The site on this target poses a mixed chemical problem. It presents a β-strand whose backbone needs hydrogen-bond partners, surrounded by greasy and aromatic side chains with charged ones scattered among them. A binder has to cover the nonpolar surface without stranding polar groups away from water. The target is TsaE, a tRNA threonylcarbamoyladenosine biosynthesis protein from an unclassified Candidatus Omnitrophota bacterium, and the binder is a 63-residue miniprotein. Every structure and binding effect described here is a computed prediction, and nothing has been measured.

Target sequence: MRYVTKSPEQTLKLGYRLGKKIKSGNVVALIGELGAGKTVFTKGIAKALGVKGYEYVNSPSFVIVKVYRAKKTSLYHFDFYRLKSSSDLATVGYEDYFYSDGVSVVEWADRAMDVLPDKHISVKFKHLGNNKREIAVEKSKCKNKKLQYKIF

Starting binder: SEEEKRRIVELRRKLPSVRIERRGGHIIVTLDPEEVEREMKSVDLTESEKLMILREMERYAAV

Predicted starting complex, target first:
């Protein structure tokens, strides 16, 4: 599914809509340029999950993962921007987050696509000029990664 | 500045529900937003100052 947003508020709302549809254990990969709306989209997801203080969700740019504990569904907010290779993640124990009851949101996921679960949600952001963004949401499957790209 | 660093250290003591740990050259931050919100009420700060403090705590730990 492809969407166009014209403001940060619309991007947040789209993240909220996705967040209401995702289940515990889901992994959401965010891919796009700096300033394309990834963190605003993540705030929308956090709001939908009932994370109190979702407004304080910010890019963990210096931090590999920020864990927002919650009673219902915890949010694990990763940022792979500074990764040199996926092998750098070996000591982080990222599997404990991806395969848990929480929801993982991974900014700059294209820096280490190989560490993501085969089944995940991919969200791609493009600038369209002015304040417009194109946001494409698709599901990934382990056996048909090529088919996923062709379908969307 | 030395004054800014000292203030950050004092504020970290007021936010015990924010945990910062290092694993193999990476920083992991764990927090409970409800607990942080309660802890932040005892600190007379604006919303932007609260965000700045949390960000600075993360930056300090990354160095």
């Amino acid at each position: 599914m492809r969407y166009v947003t014209k403001s940060p508020e619309q991007t947040l709302k789209l993240g909220y809509r996705l967040g209401k549809k995702i289940k515990s254990g889901n992994v959401v990969a965010l891919i796009g340029e700096l300033g394309a709306g990834k963190t605003v989209f993540t705030k929308g997801i956090a709001k939908a999950l009932g994370v109190k203080g979702y407004e304080y969700v910010n890019s963990p740019s210096f931090v590999i993962v920020k864990v927002y504990r919650a009673k219902k569904t915890s949010l694990y907010h990763f940022d792979f921007y500074r990764l040199k290779s996926s092998s750098d993640l070996a000591t982080v124990g990222y599997e404990d987050y991806f395969y848990s009851d929480g929801v993982s949101v991974v900014e700059w996921a294209d820096r280490a696509m190989d560490v993501l679960p085969d089944k995940h949600i991919s969200v791609k952001f493009k600038h369209l000029g002015n304040n417009k963004r194109e946001i494409a949401v698709e599901k990934s499957k382990c056996k048909n990664k090529k088919l996923q790209y062709k379908i969307f | 500045s030395e004054e800014e660093k000292r203030r950050i250290v004092e504020l970290r003591r007021k936010l015990p529900s924010v945990r910062i740990e290092r694993r193999g050259g990476h920083i992991i931050v764990t927090l409970d937003p409800e607990e942080v919100e309660r802890e932040m009420k005892s600190v007379d700060l604006t919303e932007s100052e609260k965000l700045m403090i949390l960000r600075e705590m993360e930056r300090y730990a990354a160095v």

In the starting model, the binder's second strand, around positions 26 to 31, pairs with the target's backbone from I64 to R69. Its second and third helices meet target residues nearby, including K52, Y56 and F62. Each mutant is made from the running best and compared with it, and swap positions always refer to the binder.

## Mutant 1: positions 47 and 50

The swaps are E to K at position 47 and K to G at position 50, both in the third helix. E47 hydrogen-bonds to the target's Y56, which K50 only grazes.

The pair is predicted to be beneficial and becomes the running best. K47 now lies against Y56, G50 makes no lasting contact, and the binder's M40 also reaches the ring. Lysine's hydrocarbon stem may suit this aromatic surface, though either swap could be responsible.

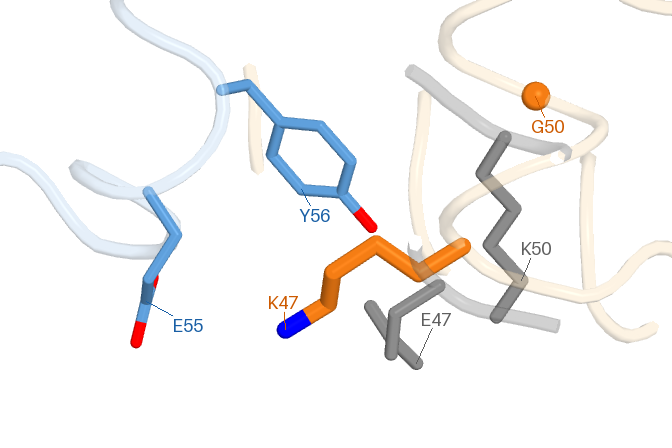
E to K at position 47 and K to G at position 50 near the target's E55 and Y56, with old side chains gray, new ones orange and target residues blue. Dashes in these pictures mark polar contacts in a single prediction; a bond that most other predictions lack is treated as absent in the text.

## Mutant 2: positions 27 and 58

This mutant combines I to V at position 27 with E to D at position 58. I27 touches the target's V63 and pairs with its I64 backbone. E58 rests on the target's V63 and forms a salt bridge with its K66.

The result is a predicted gain, and both swaps are kept. The shorter side chains preserve those contacts, and D58 adds the target's F62. Elsewhere, the binder's E34 gains a backbone hydrogen bond to the target's K52. Trimming side chains while keeping their character may let the binder settle closer.

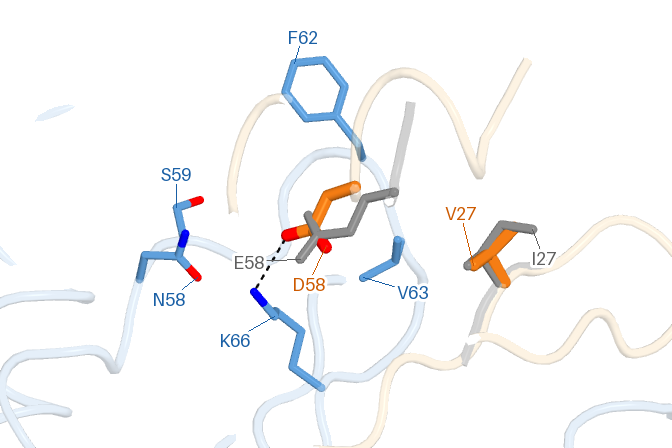
I to V at position 27 and E to D at position 58, with the target's N58, S59, F62, V63 and K66.

## Mutant 3: positions 31 and 33

Here the swaps are L to Y at position 31 and P to D at position 33. L31 pairs with the backbone of the target's V67 and R69 and leans on its Y68. P33 nestles against the target's V51, G53 and Y68.

A large predicted loss follows, leaving the running best unchanged. No reliable bound arrangement emerges. Adding bulk and charge to a compact nonpolar patch is a plausible cause.

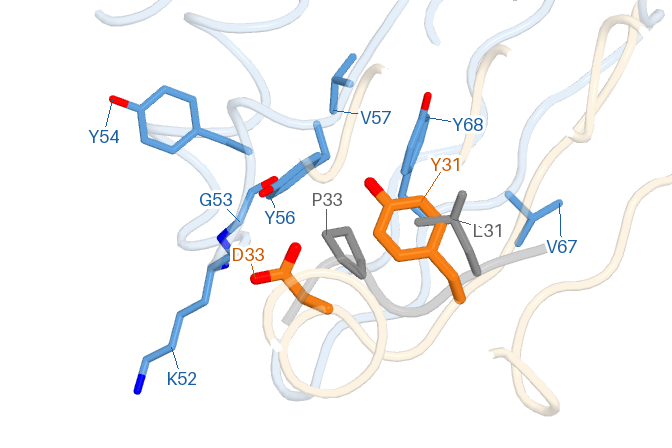
L to Y at position 31 and P to D at position 33, overlaid on the earlier pose beside the target's K52, G53, Y54, Y56, V57, V67 and Y68.

## Mutant 4: positions 27 and 31

V to W at position 27 accompanies L to E at position 31. Both old residues pair with the target's backbone, V27 touching its V63 and L31 its Y68.

The combination is predicted to be strongly deleterious and is dropped. Its placement is too uncertain to read contacts from. Tryptophan may crowd the strand, and glutamate would pay for losing water in a nonpolar setting.

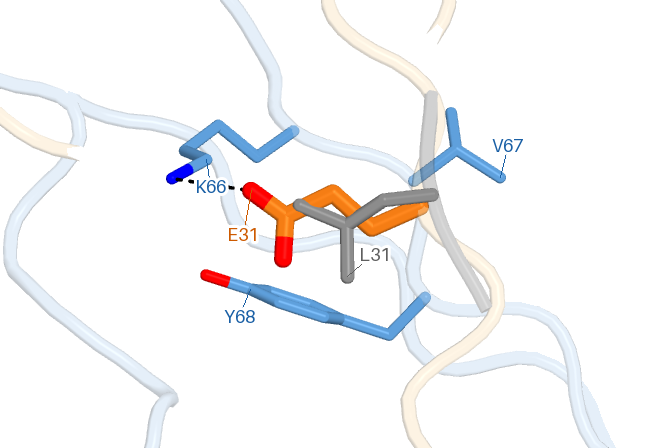
L to E at position 31, with the target's K66, V67 and Y68.

## Mutant 5: positions 26 and 31

The swaps are H to M at position 26 and L to H at position 31. H26 sits among the target's I64, D88 and V92 and hydrogen-bonds to the D88 backbone. L31 lies against the target's Y68.

The predicted loss is large, so neither swap stays. M26 keeps the packing but cannot supply the side-chain hydrogen bond. H31 keeps the strand pairing and even hydrogen-bonds to the target's K66. That new bond may not repay the cost of putting a polar ring in leucine's place.

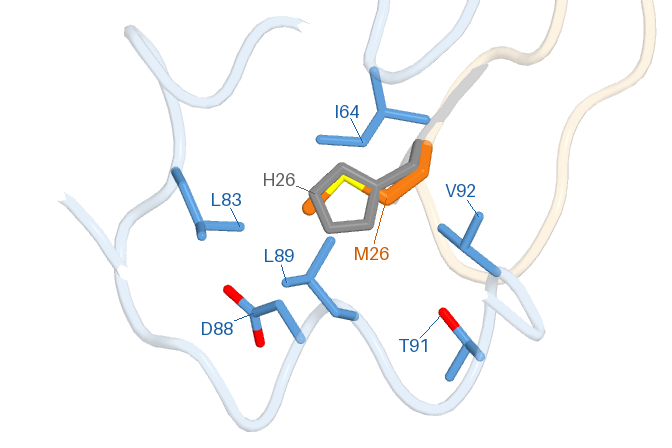
H to M at position 26, with the target's I64, L83, D88, L89, T91 and V92.

## Mutant 6: positions 27 and 63

V to Y at position 27 comes with V to A at position 63. V27 touches the target's V63, while the binder's own V63, its last residue, has no stable contact.

This mutant is predicted to be strongly deleterious and is set aside. Y27 keeps valine's contacts and A63 makes none, but hydrogen bonds disappear between the binder's R23, H26 and E34 and the target's T91, D88 and K52, respectively. A bulky ring may shift the whole binder, which would also fit the tryptophan result.

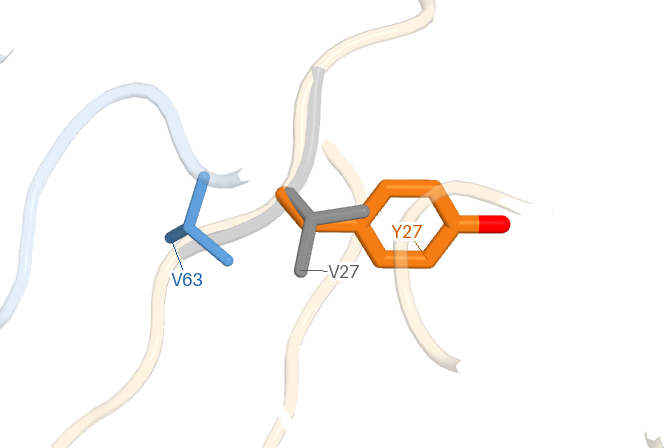
V to Y at position 27, beside the target's V63.

## Mutant 7: positions 29 and 34

Next come V to G at position 29 and E to F at position 34. V29 pairs with the backbone of the target's V65 and V67 and touches its V63 and K66. E34 lies along the target's K52, backbone bonded to backbone.

The outcome is a large predicted loss, and the running best stands. The model finds no convincing way to dock this mutant. Glycine removes nonpolar packing and favors strands poorly, while phenylalanine removes an acid beside a lysine. Either could matter.

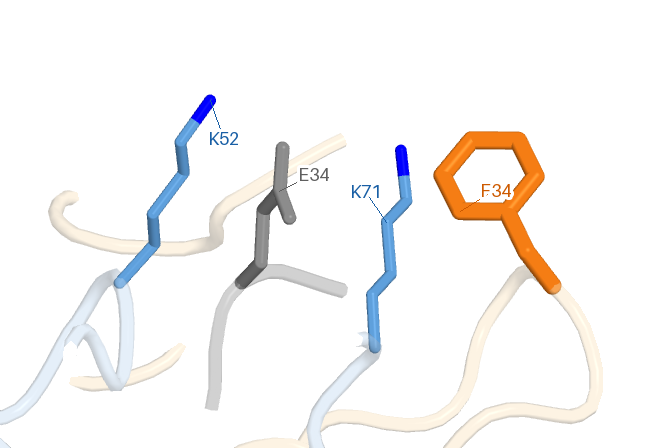
E to F at position 34, overlaid on the earlier pose beside the target's K52 and K71.

## Mutant 8: positions 37 and 62

The swaps are E to K at position 37 and A to E at position 62. E37 rests on the target's Y56, and A62 on its F62.

Together they are predicted to be deleterious and are not kept. K37 only brushes the target's E55 and Y56, E62 loses hold of F62, and the binder's K47 loses a salt bridge to E55. Poorer coverage of both aromatic rings is a likely explanation.

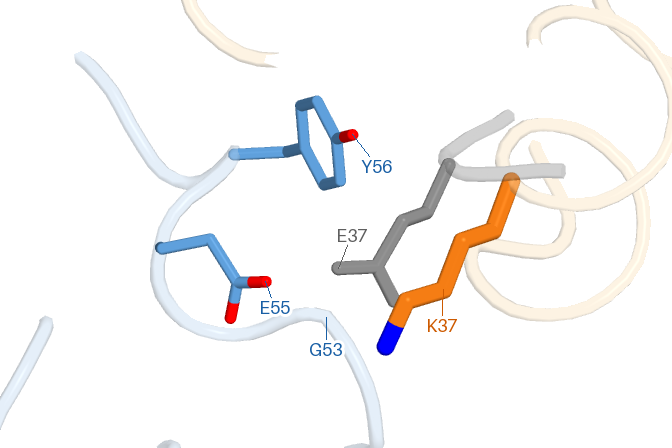
E to K at position 37, with the target's G53, E55 and Y56.

## Mutant 9: positions 19 and 43

This mutant carries R to E at position 19, in the first strand, and V to L at position 43, in the second helix. Neither old residue holds a contact with the target.

A predicted gain makes it the running best. E19 forms a salt bridge with the target's R69, L43 stays out of the interface, and the binder's R23 gives up its backbone bond to the target's T91. Replacing a like charge with an opposite one probably helps, although leucine's preference for helices could contribute too.

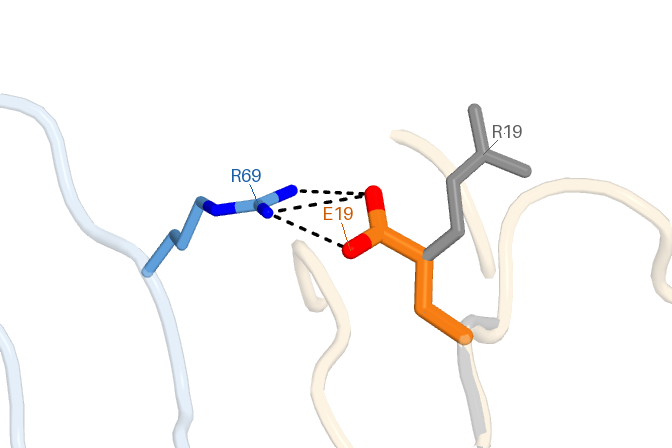
R to E at position 19, beside the target's R69.

## Mutant 10: positions 51 and 59

L to F at position 51 is paired with R to K at position 59, both in the third helix. L51 touches the target's Y56, and R59 its F62.

The pair is predicted to be deleterious and is discarded. Both contacts survive, and F51 also reaches the target's N58, but the binder's P33 and K47 lose packing against the target's V51 and E55, respectively. The larger ring may nudge its neighbors out of place.

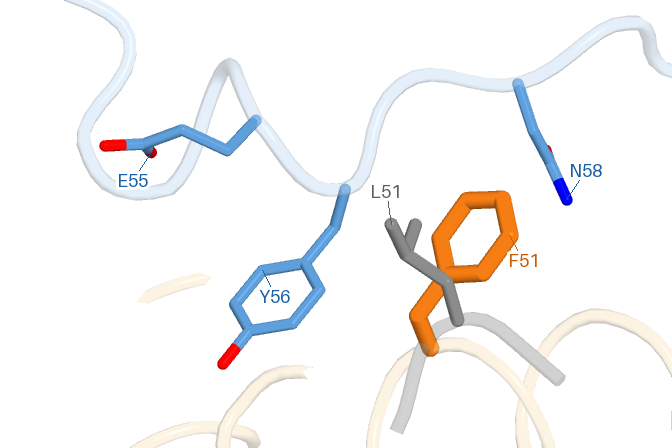
L to F at position 51, with the target's E55, Y56 and N58.

## Mutant 11: positions 29 and 31

The swaps are V to E at position 29 and L to V at position 31. Both old residues pair with the target's strand, V29 touching its V63 and K66, and L31 its Y68.

This brings a large predicted loss, and neither is carried forward. The backbone pairing persists and V31 still meets Y68. E29 gains a salt bridge to K66 but, like glycine, lacks valine's branched nonpolar shape, and it no longer touches V63. The bridge may be poor compensation, and V31 may fill leucine's space less well.

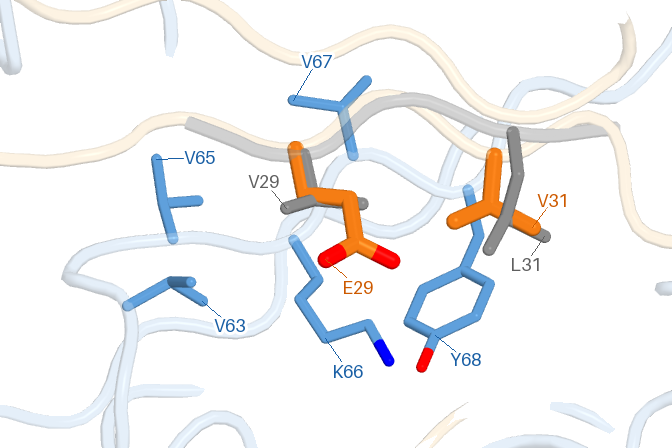
V to E at position 29 and L to V at position 31, with the target's V63, V65, K66, V67 and Y68.

## Mutant 12: positions 23 and 58

R to D at position 23 joins D to S at position 58. R23 lies on the target's V92 and hydrogen-bonds to its backbone. D58 touches the target's F62 and V63 and forms a salt bridge with its K66.

The mutant is predicted to be strongly deleterious and goes no further. No trustworthy complex is modelled. Aspartate lacks arginine's reach and hydrogen-bond donors, and serine cannot balance K66's charge, so two anchors may be failing together.

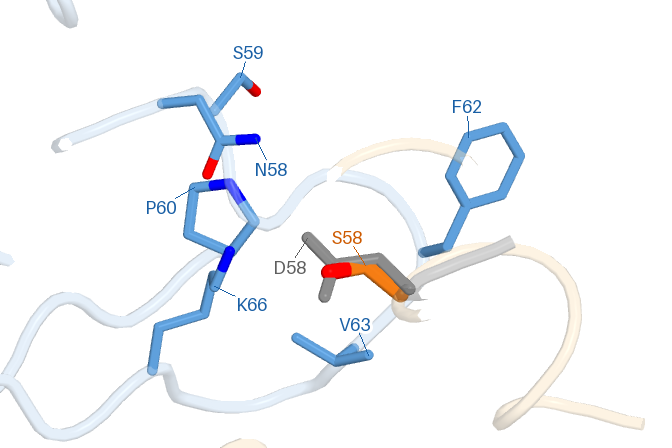
D to S at position 58, overlaid on the earlier pose beside the target's N58, S59, P60, F62, V63 and K66.

## Mutant 13: positions 26 and 59

The swaps are H to P at position 26 and R to I at position 59. H26 touches the target's I64, D88 and V92 and bonds to the D88 backbone. R59 rests on the target's F62.

A large predicted loss leaves the running best in place. I59 still meets F62. P26, like methionine, lacks the hydrogen bond to D88, and it also loses contact with I64, as does the backbone of the binder's V27. Proline's rigid ring probably distorts the start of the strand.

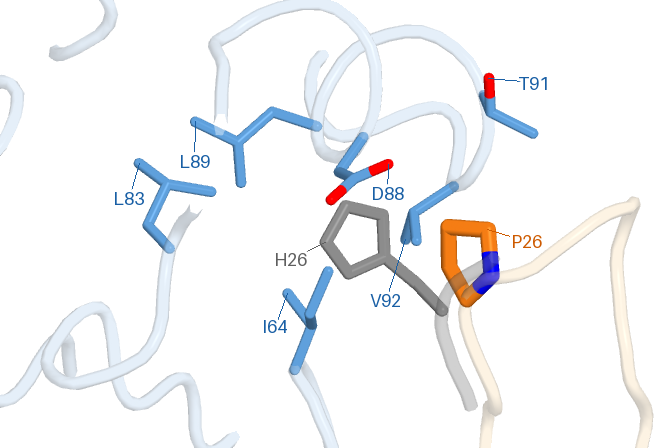
H to P at position 26, with the target's I64, L83, D88, L89, T91 and V92.

## Mutant 14: positions 35 and 40

E to I at position 35 comes with M to V at position 40, both in the second helix. E35 has no persistent target contact, and M40 touches the target's Y56.

These swaps are predicted to be beneficial, and both enter the running best. I35 stays clear of the target, V40 keeps the contact with Y56, and the binder's V36 now joins it. A compact residue at 40 may let the helix approach the ring more closely.

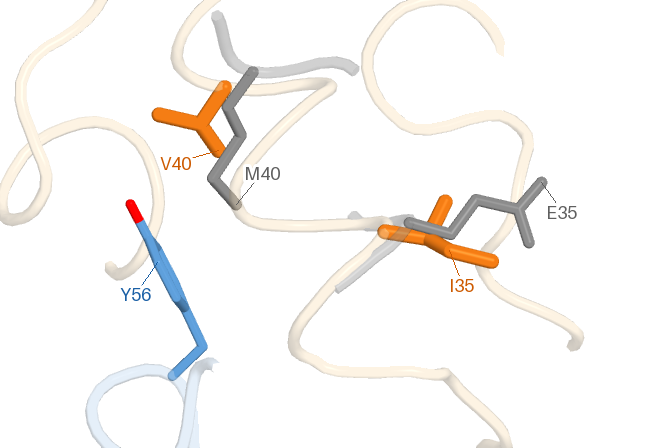
E to I at position 35 and M to V at position 40, with the target's Y56.

## Mutant 15: positions 30 and 51

The swaps are T to K at position 30 and L to F at position 51. T30 lies against the target's V67 and R69, and L51 against its Y56.

The result is a predicted loss, so both are dropped. K30 keeps threonine's contacts but brings a positive charge close to R69. F51 again reaches the target's N58, while the binder's V36 and V40 come away from Y56. Repulsion and crowding are both plausible. Phenylalanine here has accompanied a loss with two different partners, which is suggestive without isolating it.

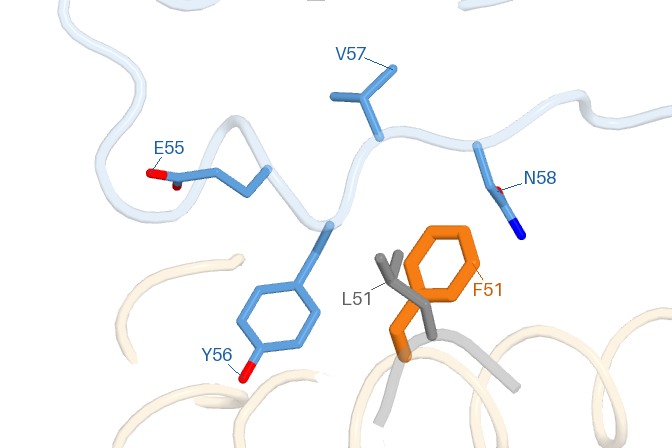
L to F at position 51, with the target's E55, Y56, V57 and N58.

## Mutant 16: positions 34 and 51

E to Q at position 34 is combined with L to E at position 51. E34 touches the target's K52 and bonds to its backbone, and L51 touches its Y56.

The combination is predicted to be strongly deleterious and is not retained. Its bound position cannot be assigned with confidence. Glutamine, like phenylalanine earlier, removes the negative charge beside K52, while E51 puts a charge where leucine fitted against an aromatic ring. Either may be costly.

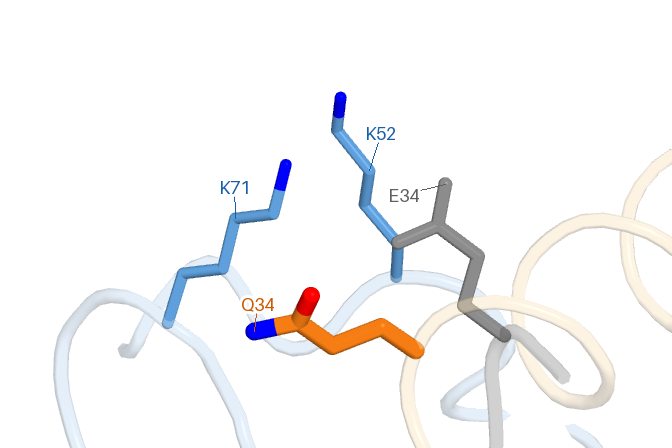
E to Q at position 34, overlaid on the earlier pose beside the target's K52 and K71.

## Mutant 17: positions 23 and 40

The swaps are R to S at position 23 and V to F at position 40. R23 touches the target's V92 and bonds to its backbone, and V40 sits on its Y56.

A predicted loss keeps the running best as it is. S23 hydrogen-bonds to the target's T91 instead of V92. F40 still touches Y56, but the binder's V36 no longer does. This fits a need for reach at 23, a preference for compactness at 40, or both.

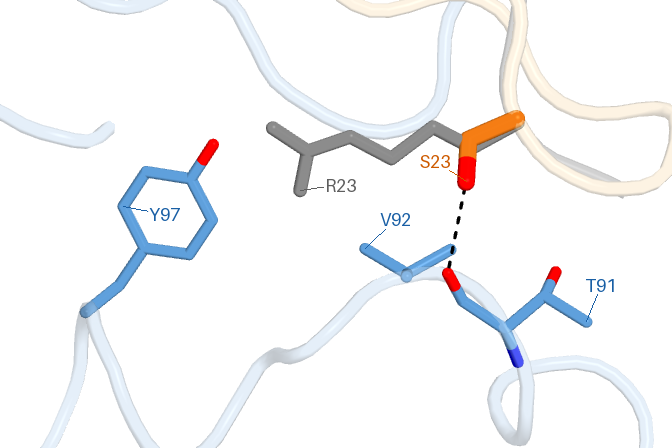
R to S at position 23, with the target's T91, V92 and Y97.

## Mutant 18: positions 1 and 8

S to G at position 1, the amino terminus, accompanies I to L at position 8, in the first helix. Neither old residue is in steady contact with the target.

The mutant is predicted to be beneficial and becomes the running best. The new residues also sit outside the interface, so contacts do not explain the gain.

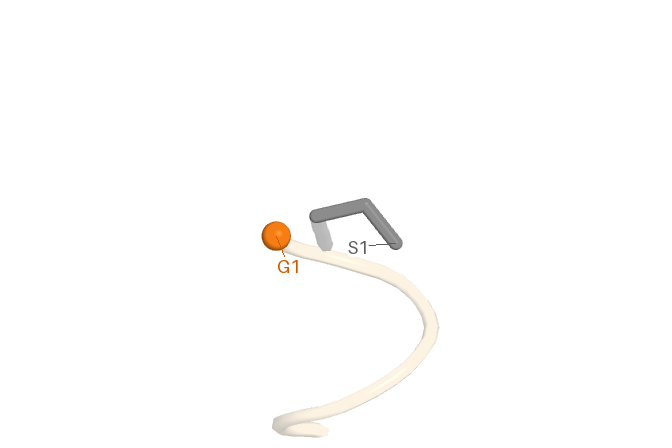
S to G at position 1, with no target residue near enough to draw.

## The resulting design

The best design overall is mutant 18, which accumulates the swaps of mutants 1, 2, 9, 14 and 18. It shows a large predicted gain over the start, and its interface is modelled with confidence.

Final binder: GEEEKRRLVELRRKLPSVEIERRGGHVIVTLDPEIVEREVKSLDLTKSEGLMILREMDRYAAV

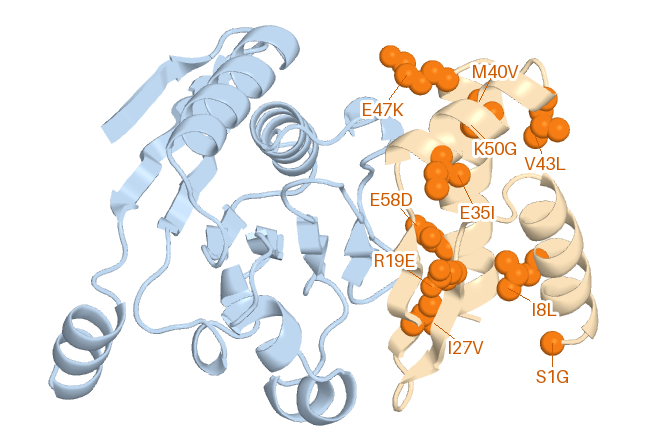
The whole final complex, with the target pale blue, the binder pale orange and side chains that differ from the start as orange spheres.

## What this target wants

Because swaps always come in pairs, preferences at single positions remain inferences. Above all, the predictions favor a binder strand that pairs with the target's backbone at I64, V65, V67 and R69. They favor compact valines at binder positions 27 and 29 and leucine at 31, with P33 beside the target's Y68. Every mutant that replaces L31 shows a large predicted loss, as do those with an aromatic ring at 27 or with glycine or glutamate at 29.

At one end of that strand, the models prefer side chains that both pack and donate hydrogen bonds: the binder's H26 to the target's D88 backbone, and its R23 to the V92 backbone. Around the target's Y56 they prefer aliphatic residues of modest size, the binder's V36, V40, L51 and L54, supported by E37 and K47. The binder's R59 and A62 cover the target's F62.

The favored charges complement their neighbors, with the binder's D58 at the target's K66, E34 beside K52, and K47 at E55. An acid at binder position 19 may also suit the target's R69, although that bridge is not among the final model's steady contacts. The predictions argue against proline at 26, a positive charge at 30, phenylalanine at 40 or 51, and trading well-fitted nonpolar packing for a new salt bridge or hydrogen bond.